The target was an AP2/ERF domain-containing protein from Freyavirus, possibly a single domain of it: MYLNDIIMVVLKDLGIEKTKSGHKKRFVIAKCECGNDFKVALNSIKSGNTKSCGCGSHRKKPLTSYKLYWVLQNMKTRCYNQNREFYYLYGGRGVKICKTWLDDPMSFIQWSLDNGYKKGLYIDRINPNKNYSPKNCRYVDASLNAINTRLLQSNNNSGYRGVSKHVTKLGVIRWRSRISYKNKVISLGVYNTKQAAGLAYNNYIDLNNLEHPKNNIKK

The starting design was a 68-residue minibinder: SLDEIYIKELERLENFLEREEKNFIENIPEFDKDFPDGETDEEKIEIFQDLLIQDRFEFGRIWASGLQ

A model of the two together, with the target as the first chain:
């Protein structure tokens, strides 16, 4: 299904030629997944008998060996799996992935490598209401501190670093304390007041000799 | 209120990501076939954690854009 529906891009038609056996076949220049151009009989591409130029990229580098393959699979889950957590934020809002990347995962991987992907960078849709596509995607440095800052600015500002409102299953308002350290979010607990949660944030900094700015706890 | 909805969705996201991370770490041998030969458990965990950060980043972007 997925791989069987992929048709190699034909770059040039070379016309009819006789093979060593004397049969006449139509030959083309096709583009391999590895980027090489190569000569091949047209019917060999259509039948699926030829899947590469002989470079071994299909056999030597399975798609699952690329970290970016898993980035794409996560994007697909968010856009197309109606049963996945948070589908309503992506596919449920009509966000899709462009056909090129869906049909050819290697094209996403190659685009990413050519367009600024590096370890520690994350794909970002320039317009979050539009699809994943080469024109609407970029790689950005995303830290949890930056995400927390935008969330605090857009929704709820407790006035304390690392502190957000938490509503229990019974509807009781509590205050969750978290700290971002070495690109991980560490939960410091849930508290009855935002002051207590803010103090927990400061205490973690002090106990671990961290350099984060501390809260000014007001009575 | 909108504040209550936002906090609930953020908690749900954090709980989801914690479960996914725990499941991966506790079951690394079941995922060994998905990684190149020679990757250490620490390297596999780092790759998976980067995927979780991507999900958290995307959630933050949507909420910051005023999805609510």
């Amino acid at each position: 299904m997925y791989l069987n529906d992929i048709i190699m891009v034909v770059l040039k038609d070379l016309g009819i030629e006789k093979t060593k056996s004397g049969h006449k076949k139509r030959f083309v220049i096709a583009k391999c997944e590895c980027g090489n151009d190569f000569k091949v009989a047209l019917n060999s591409i259509k039948s699926g008998n030829t899947k590469s130029c002989g470079c071994g990229s299909h056999r030597k580098k399975p798609l699952t060996s690329y970290k970016l393959y898993w980035v794409l699979q996560n994007m697909k889950t968010r856009c197309y799996n109606q049963n996945r957590e948070f589908y309503y934020l992506y596919g449920g809002r009509g966000v899709k992935i462009c056909k090129t990347w869906l049909d050819d995962p290697m094209s996403f991987i190659q685009w990413s490598l050519d367009n600024g992907y590096k370890k520690g960078l994350y794909i970002d849709r320039i317009n979050p209401n539009k699809n994943y596509s080469p024109k609407n995607c970029r790689y950005v440095d995303a830290s949890l501190n930056a995400i927390n800052t935008r969330l605090l600015q857009s929704n709820n500002n407790s006035g304390y670093r690392g502190v957000s409102k938490h509503v229990t299953k019974l509807g009781v308002i509590r205050w969750r304390s978290r700290i971002s350290y070495k690109n991980k979010v560490i939960s410091l607990g849930v508290y009855n007041t935002k002051q207590a949660a803010g103090l927990a944030y400061n205490n973690y900094i002090d106990l671990n000799n961290l350099e984060h700015p501390k809260n000014n706890i007001k009575k | 209120s909108l504040d209550e909805i936002y906090i609930k969705e953020l908690e749900r996201l954090e709980n989801f990501l914690e479960r996914e991370e725990k499941n991966f770490i506790e079951n690394i041998p079941e995922f060994d076939k998905d990684f190149p030969d020679g990757e250490t458990d620490e390297e596999k965990i780092e790759i998976f954690q980067d995927l979780l950060i991507q999900d958290r980043f995307e959630f933050g972007r949507i909420w910051a854009s005023g999805l609510q």

Binder helix 2 ran past target K67, W70 and Y122 to a charged patch around R78, D124 and R125. Helix 1 covered target R84, E85 and F86, and the connecting loop touched target S65. All structures and binding changes here were computed, not measured. Each trial was made from the best design so far, called the parent.

## Trial 1: E9G

E9G removed a helix 1 side chain that hydrogen-bonded to target Y88. The predicted effect on binding was a probable impairment, so E9 stayed. The variant could not be placed reliably. Losing the hydrogen bond and putting flexible glycine into a helix may both have hurt.

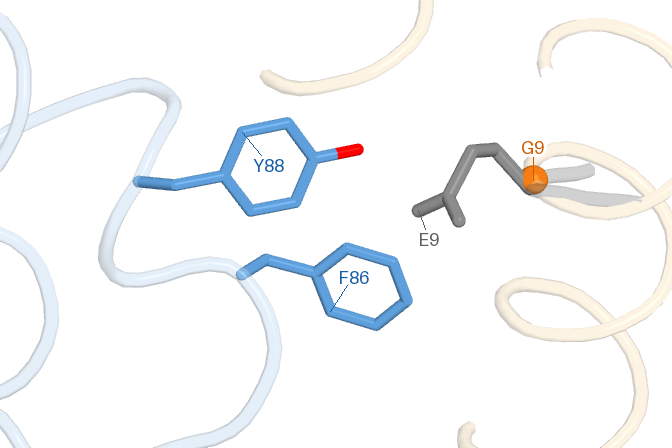
E9G laid onto the parent's pose, with the old side chain gray, the new residue orange, and target F86 and Y88 blue. Only one of the repeated predictions is pictured each time, with dashes for its possible hydrogen bonds; the text counts only contacts that most of the models share.

## Trial 2: E14Y, D55Q, F59E

Binder E14, in helix 1, had no consistent partner. In helix 2, D55 formed a salt bridge with target R78, and F59 lay against target F86 and L89. The variant's predicted affinity was lower than the parent's, and it was dropped. No dependable pose emerged. Neutralizing D55 or putting charge against a hydrophobic patch could explain this, though neither was isolated.

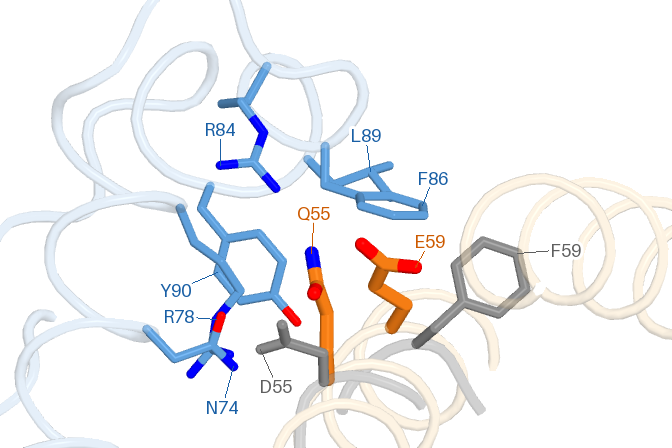
F59E and D55Q with target R78, F86 and L89.

## Trial 3: R56M

R56M replaced a helix 2 arginine that made no lasting target contact. The variant was predicted to gain a great deal of affinity and became the parent. M56 met target L151 and I173, and the pose shifted, bringing binder L51 against target N74 and binder E58 into a salt bridge with target R78. In this background, methionine probably suited the hydrophobic surface and helped helix 2 settle.

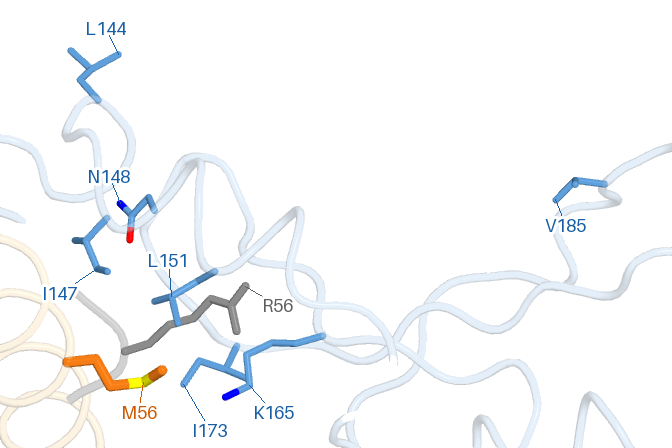
R56M with target L144, L151, K165 and I173.

## Trial 4: E14N, D55L, F59Y

Binder E14 now paired with target K165, D55 bonded to target N74, R78 and R84, and F59 still covered target F86 and L89. Next to the parent, the variant was predicted to bind far worse, and it was discarded. Its placement was uncertain. Leucine in place of an acid between two arginines was a plausible cause, but the other mutations may have contributed.

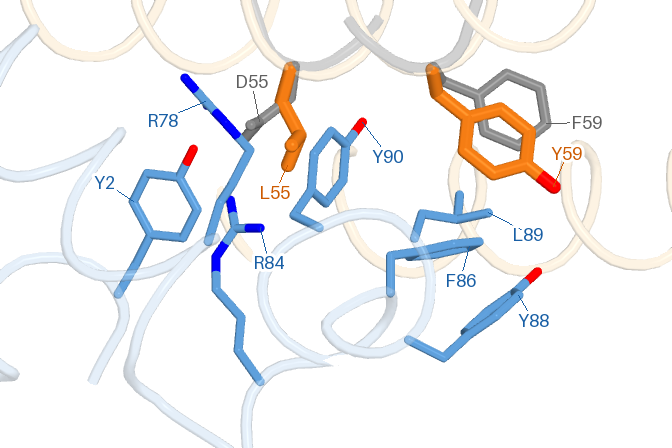
F59Y and D55L laid onto the parent's pose, with target R78, R84, F86 and L89.

## Trial 5: I47V

I47V shortened a helix 2 side chain resting on target K67 and W70. Modelled engagement with the target faded sharply, so I47 stayed. There was no trustworthy pose to explain so large a loss from one carbon, although valine's shorter reach and poorer helix propensity may have mattered.

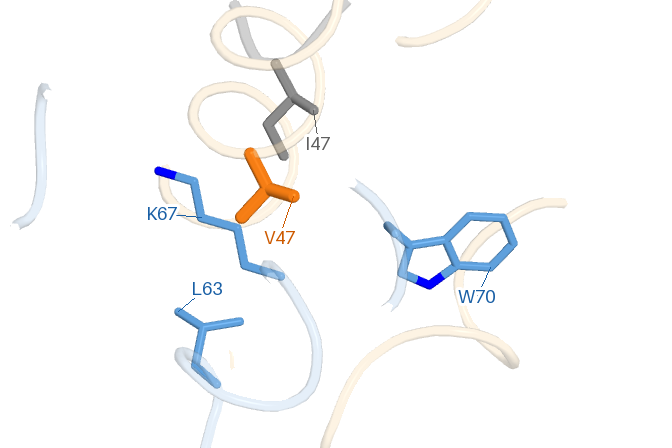
I47V with target L63, K67 and W70.

## Trial 6: I47Y

I47Y put an aromatic ring at the same contact with target K67 and W70. The prediction was a large impairment of binding, and I47 was again retained. Y47 touched only target K67, and in the shifted pose binder L51 and E58 lost their packing against target N74 and R78, respectively. With both smaller and larger residues faring badly, this spot seemed sensitive to shape.

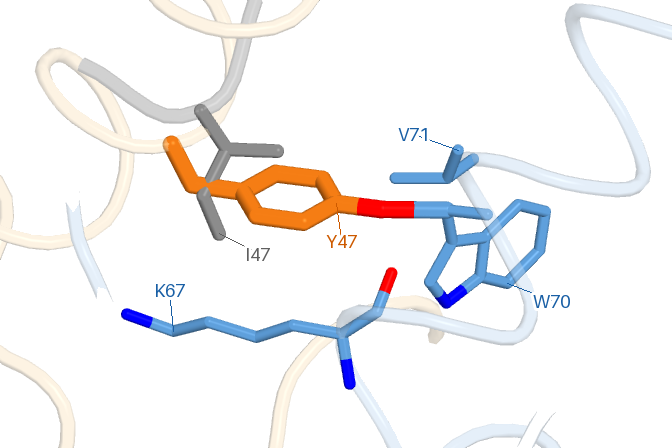
I47Y with target K67, W70 and V71.

## Trial 7: D50L

Binder D50, in helix 2, made a salt bridge to target K67 and a hydrogen bond to target Y122. With D50L, computed affinity was far lower, and the parent stood. The binder adopted a different pose, with L50 against target A142. Leucine could supply neither polar bond, suggesting that those bonds helped position the helix.

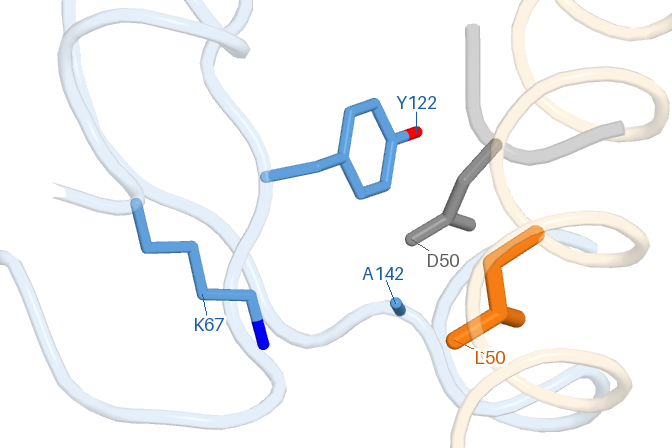
D50L with target K67, Y122 and A142.

## Trial 8: E30W, P36S, M56L

Binder E30, in helix 1, had no regular contact, loop residue P36 touched target S65, and M56 lay on target L151 and I173. The variant lost predicted affinity and was not kept. Neither W30 nor S36 held a contact, L56 met target L144, and the shifted pose brought binder Y6 to target N148 and L152. A looser loop or altered packing at position 56 could have been responsible.

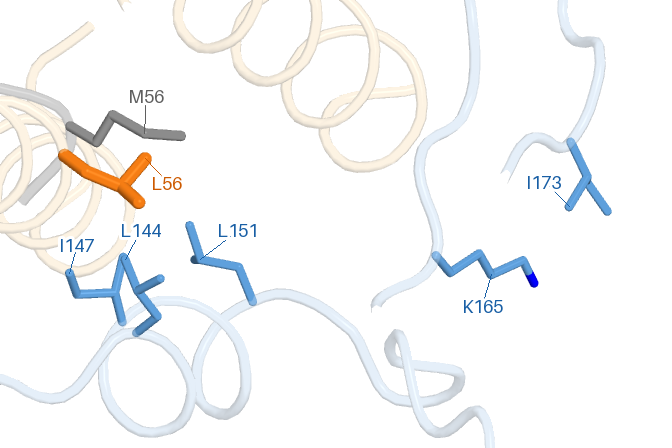
M56L with target L144, L151 and I173.

## Trial 9: E14R, E20D, P36A

In helix 1, E14 formed a salt bridge with target K165, while E20 had no stable partner. Binder P36 rested on target S65. The variant was expected to bind far worse than the parent and was set aside. No clear pose resulted. Reversing the charge beside a lysine may have caused repulsion, but its share of the loss was unknown.

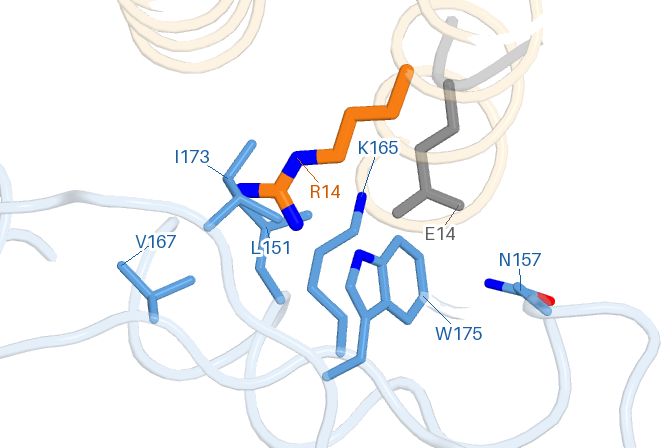
E14R laid onto the parent's pose, with target L151, K165 and I173.

## Trial 10: F16H, D50M, L51Q

Binder F16 lay across target R84, E85 and F86, D50 bonded to target K67 and Y122, and L51 nestled against target W70, V71 and N74. Predicted engagement weakened, leaving the parent in place. In a different pose, H16 retained only target E85 and Q51 only target N74, while M50 lay along target G120 to Y122 and A142. Lost polar bonds and thinner hydrophobic packing were both possible causes.

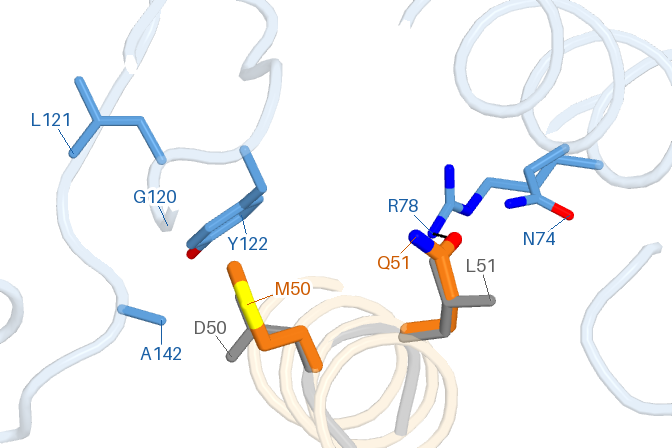
D50M and L51Q, with the parent laid onto the new pose, beside target N74, Y122 and A142.

## Trial 11: G66I

G66I added a side chain near the end of helix 2, where glycine had no persistent contact. The computed effect on binding was a probable improvement, and the mutation was carried forward. I66 only grazed target L89 and R93. As the pose shifted, binder E58 reached target Y132 and binder L67 left target N129. These contacts explained little, so replacing glycine may simply have steadied the helix.

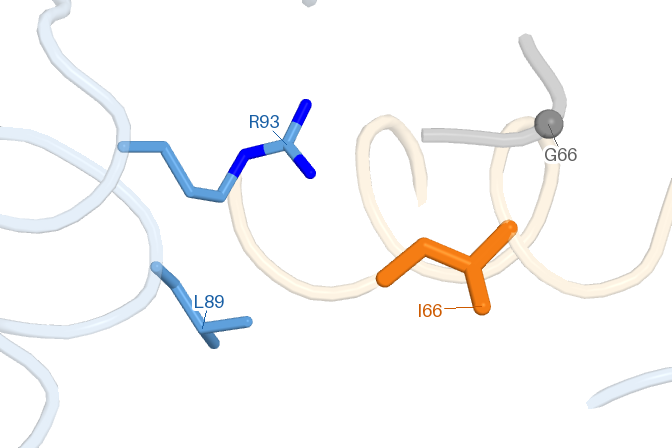
G66I with target L89 and R93.

## Trial 12: D3M, E39Y, G60L

Binder D3 in helix 1, E39 in the loop and G60 in helix 2 all lacked consistent target contacts. The variant's predicted affinity was higher, making it the new parent. M3 touched target N155, Y39 hydrogen-bonded to the backbone of target S65, and L60 fitted against target L144, I147 and N148. Binder F57 also gained packing against target L144 and I147. Filling that hydrophobic patch probably helped, but the credit belonged to the three mutations as a set.

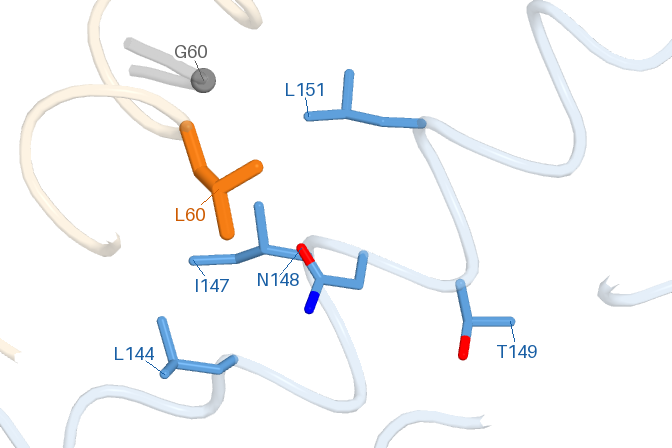
G60L with target L144, I147 and N148.

## Trial 13: F16Y

F16Y added a hydroxyl to the helix 1 ring lying on target R84, E85 and F86. The variant roughly kept its predicted affinity and was not adopted. Y16 still covered target E85 and F86 and hydrogen-bonded to target R84, while binder R19 lost its salt bridge to target E85. The gain and loss may have cancelled.

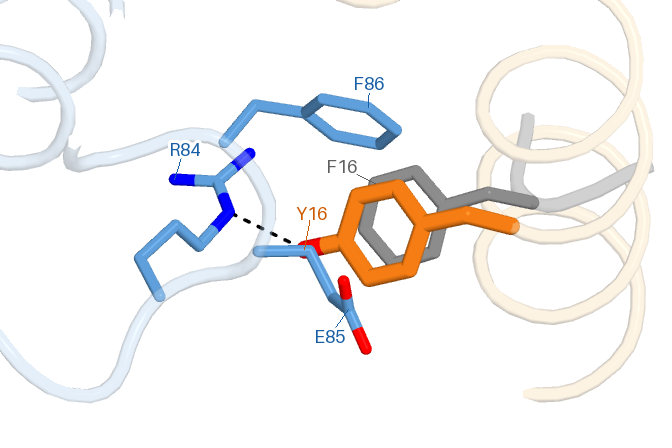
F16Y with target R84, E85 and F86.

## Trial 14: L10P, L51F, E58H

Binder L10 brushed target R178, and L51 sat against target W70, V71 and N74. Binder E58 formed salt bridges with target R78 and R125, leaned on Y90 and hydrogen-bonded to Y132. Next to the parent, the variant was predicted to bind far worse and was dropped. It had no reliable pose. Proline could have disrupted helix 1, phenylalanine could have crowded its site, and histidine lacked the negative charge.

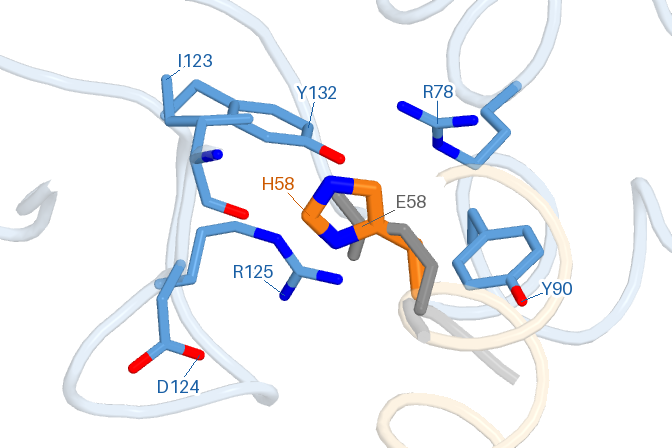
E58H laid onto the parent's pose, with target R78, Y90, R125 and Y132.

## Trial 15: L13I

L13I changed the branching of a helix 1 residue touching target F86. Modelled engagement remained about steady, and L13 was retained. I13 made the same contact, suggesting that hydrophobic character mattered more here than exact shape.

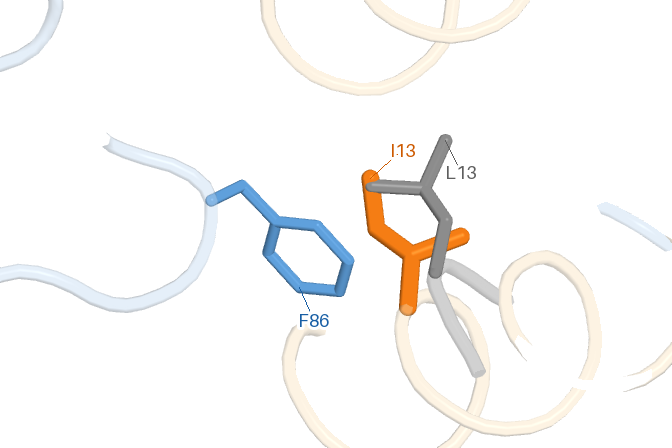
L13I with target F86.

## Trial 16: L13M, Y39F, M56R

Binder L13 touched target F86, Y39 bonded to the backbone of target S65, and M56 by now rested on target L144. For predicted binding this was a probable wash, so the parent stayed. M13 and F39 packed against the same partners, while R56 kept target L144 and hydrogen-bonded to the backbone of target N183.

Restoring arginine might have been expected to undo trial 3. Perhaps binder L60 now supplied enough hydrophobic packing, or the accompanying mutations compensated. Methionine's advantage apparently depended on context.

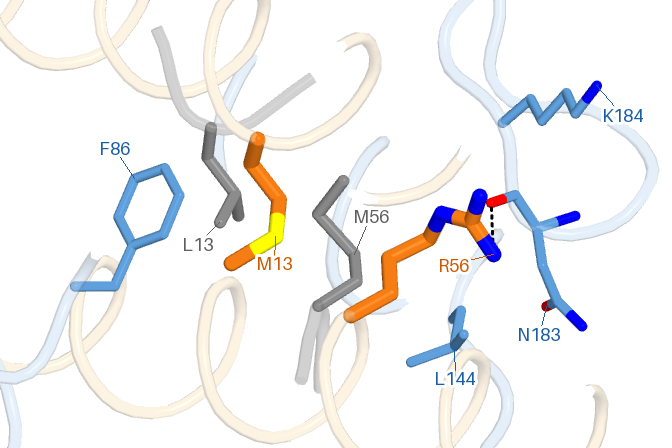
M56R and L13M with target F86, L144 and N183.

## Trial 17: D55A

D55A removed the helix 2 carboxylate that bonded to target N74, R78 and R84. Computed affinity was lower than the parent's, and D55 stayed. A55 only skimmed target R78 and Y90, and binder F16 and E58 lost packing against target R84 and R78, respectively. The aspartate likely both balanced these arginines and held them in position for its neighbours.

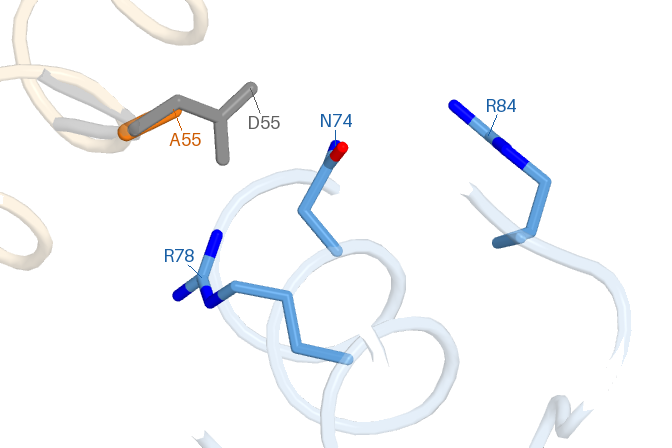
D55A with target N74, R78 and R84.

## Trial 18: E58I

E58I replaced the helix 2 glutamate that bridged target R78 and R125, touched Y90 and bonded to Y132. The variant was predicted to lose affinity and was not kept. I58 still packed against target R78 and Y90, but the polar bonds disappeared, as did contacts from binder I62 to target P128 and binder S65 to target N129. Packing alone seemed unable to replace the charge.

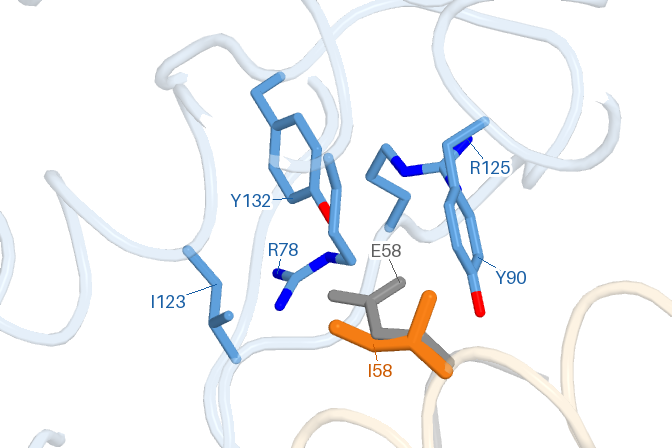
E58I with target R78, Y90, R125 and Y132.

## The final design and the target's preferences

The best design was the trial 12 variant, carrying D3M, E39Y, R56M, G60L and G66I: SLMEIYIKELERLENFLEREEKNFIENIPEFDKDFPDGYTDEEKIEIFQDLLIQDMFEFLRIWASILQ

It ranked far above the start in predicted binding, with a confidently modelled interface.

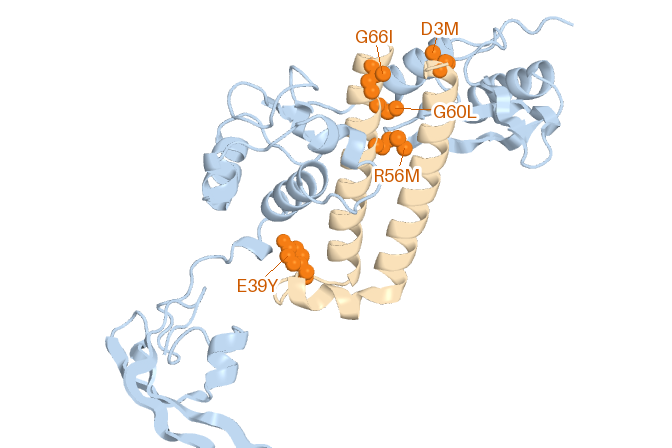
The final complex, with the target pale blue, the binder pale orange and the side chains that differ from the start as orange spheres.

The predictions favored three acidic anchors on binder helix 2: D50 for target K67 and Y122, D55 for target N74, R78 and R84, and E58 for target R78 and R125. A single nonpolar replacement at any of them weakened predicted binding.

Around those charges, they favored hydrophobic packing, with binder L51 on target W70 and V71, F59 on target F86 and L89, and M56, F57 and L60 around target L144. Support for L51, F59 and L60 came from combined mutations, and F57 was never varied. Isoleucine beat glycine at binder position 66, and both valine and tyrosine at 47, although I47 was not among the final contacts. Facing target F86, helix 1 was more tolerant, accepting leucine, isoleucine or methionine at 13 and phenylalanine or tyrosine at 16.

The predictions argued against removing the acidic anchors, resizing binder I47 or replacing binder E9 with glycine. Less directly, they also disfavored proline within helix 1, charge at binder position 59 and a positive residue facing target K165.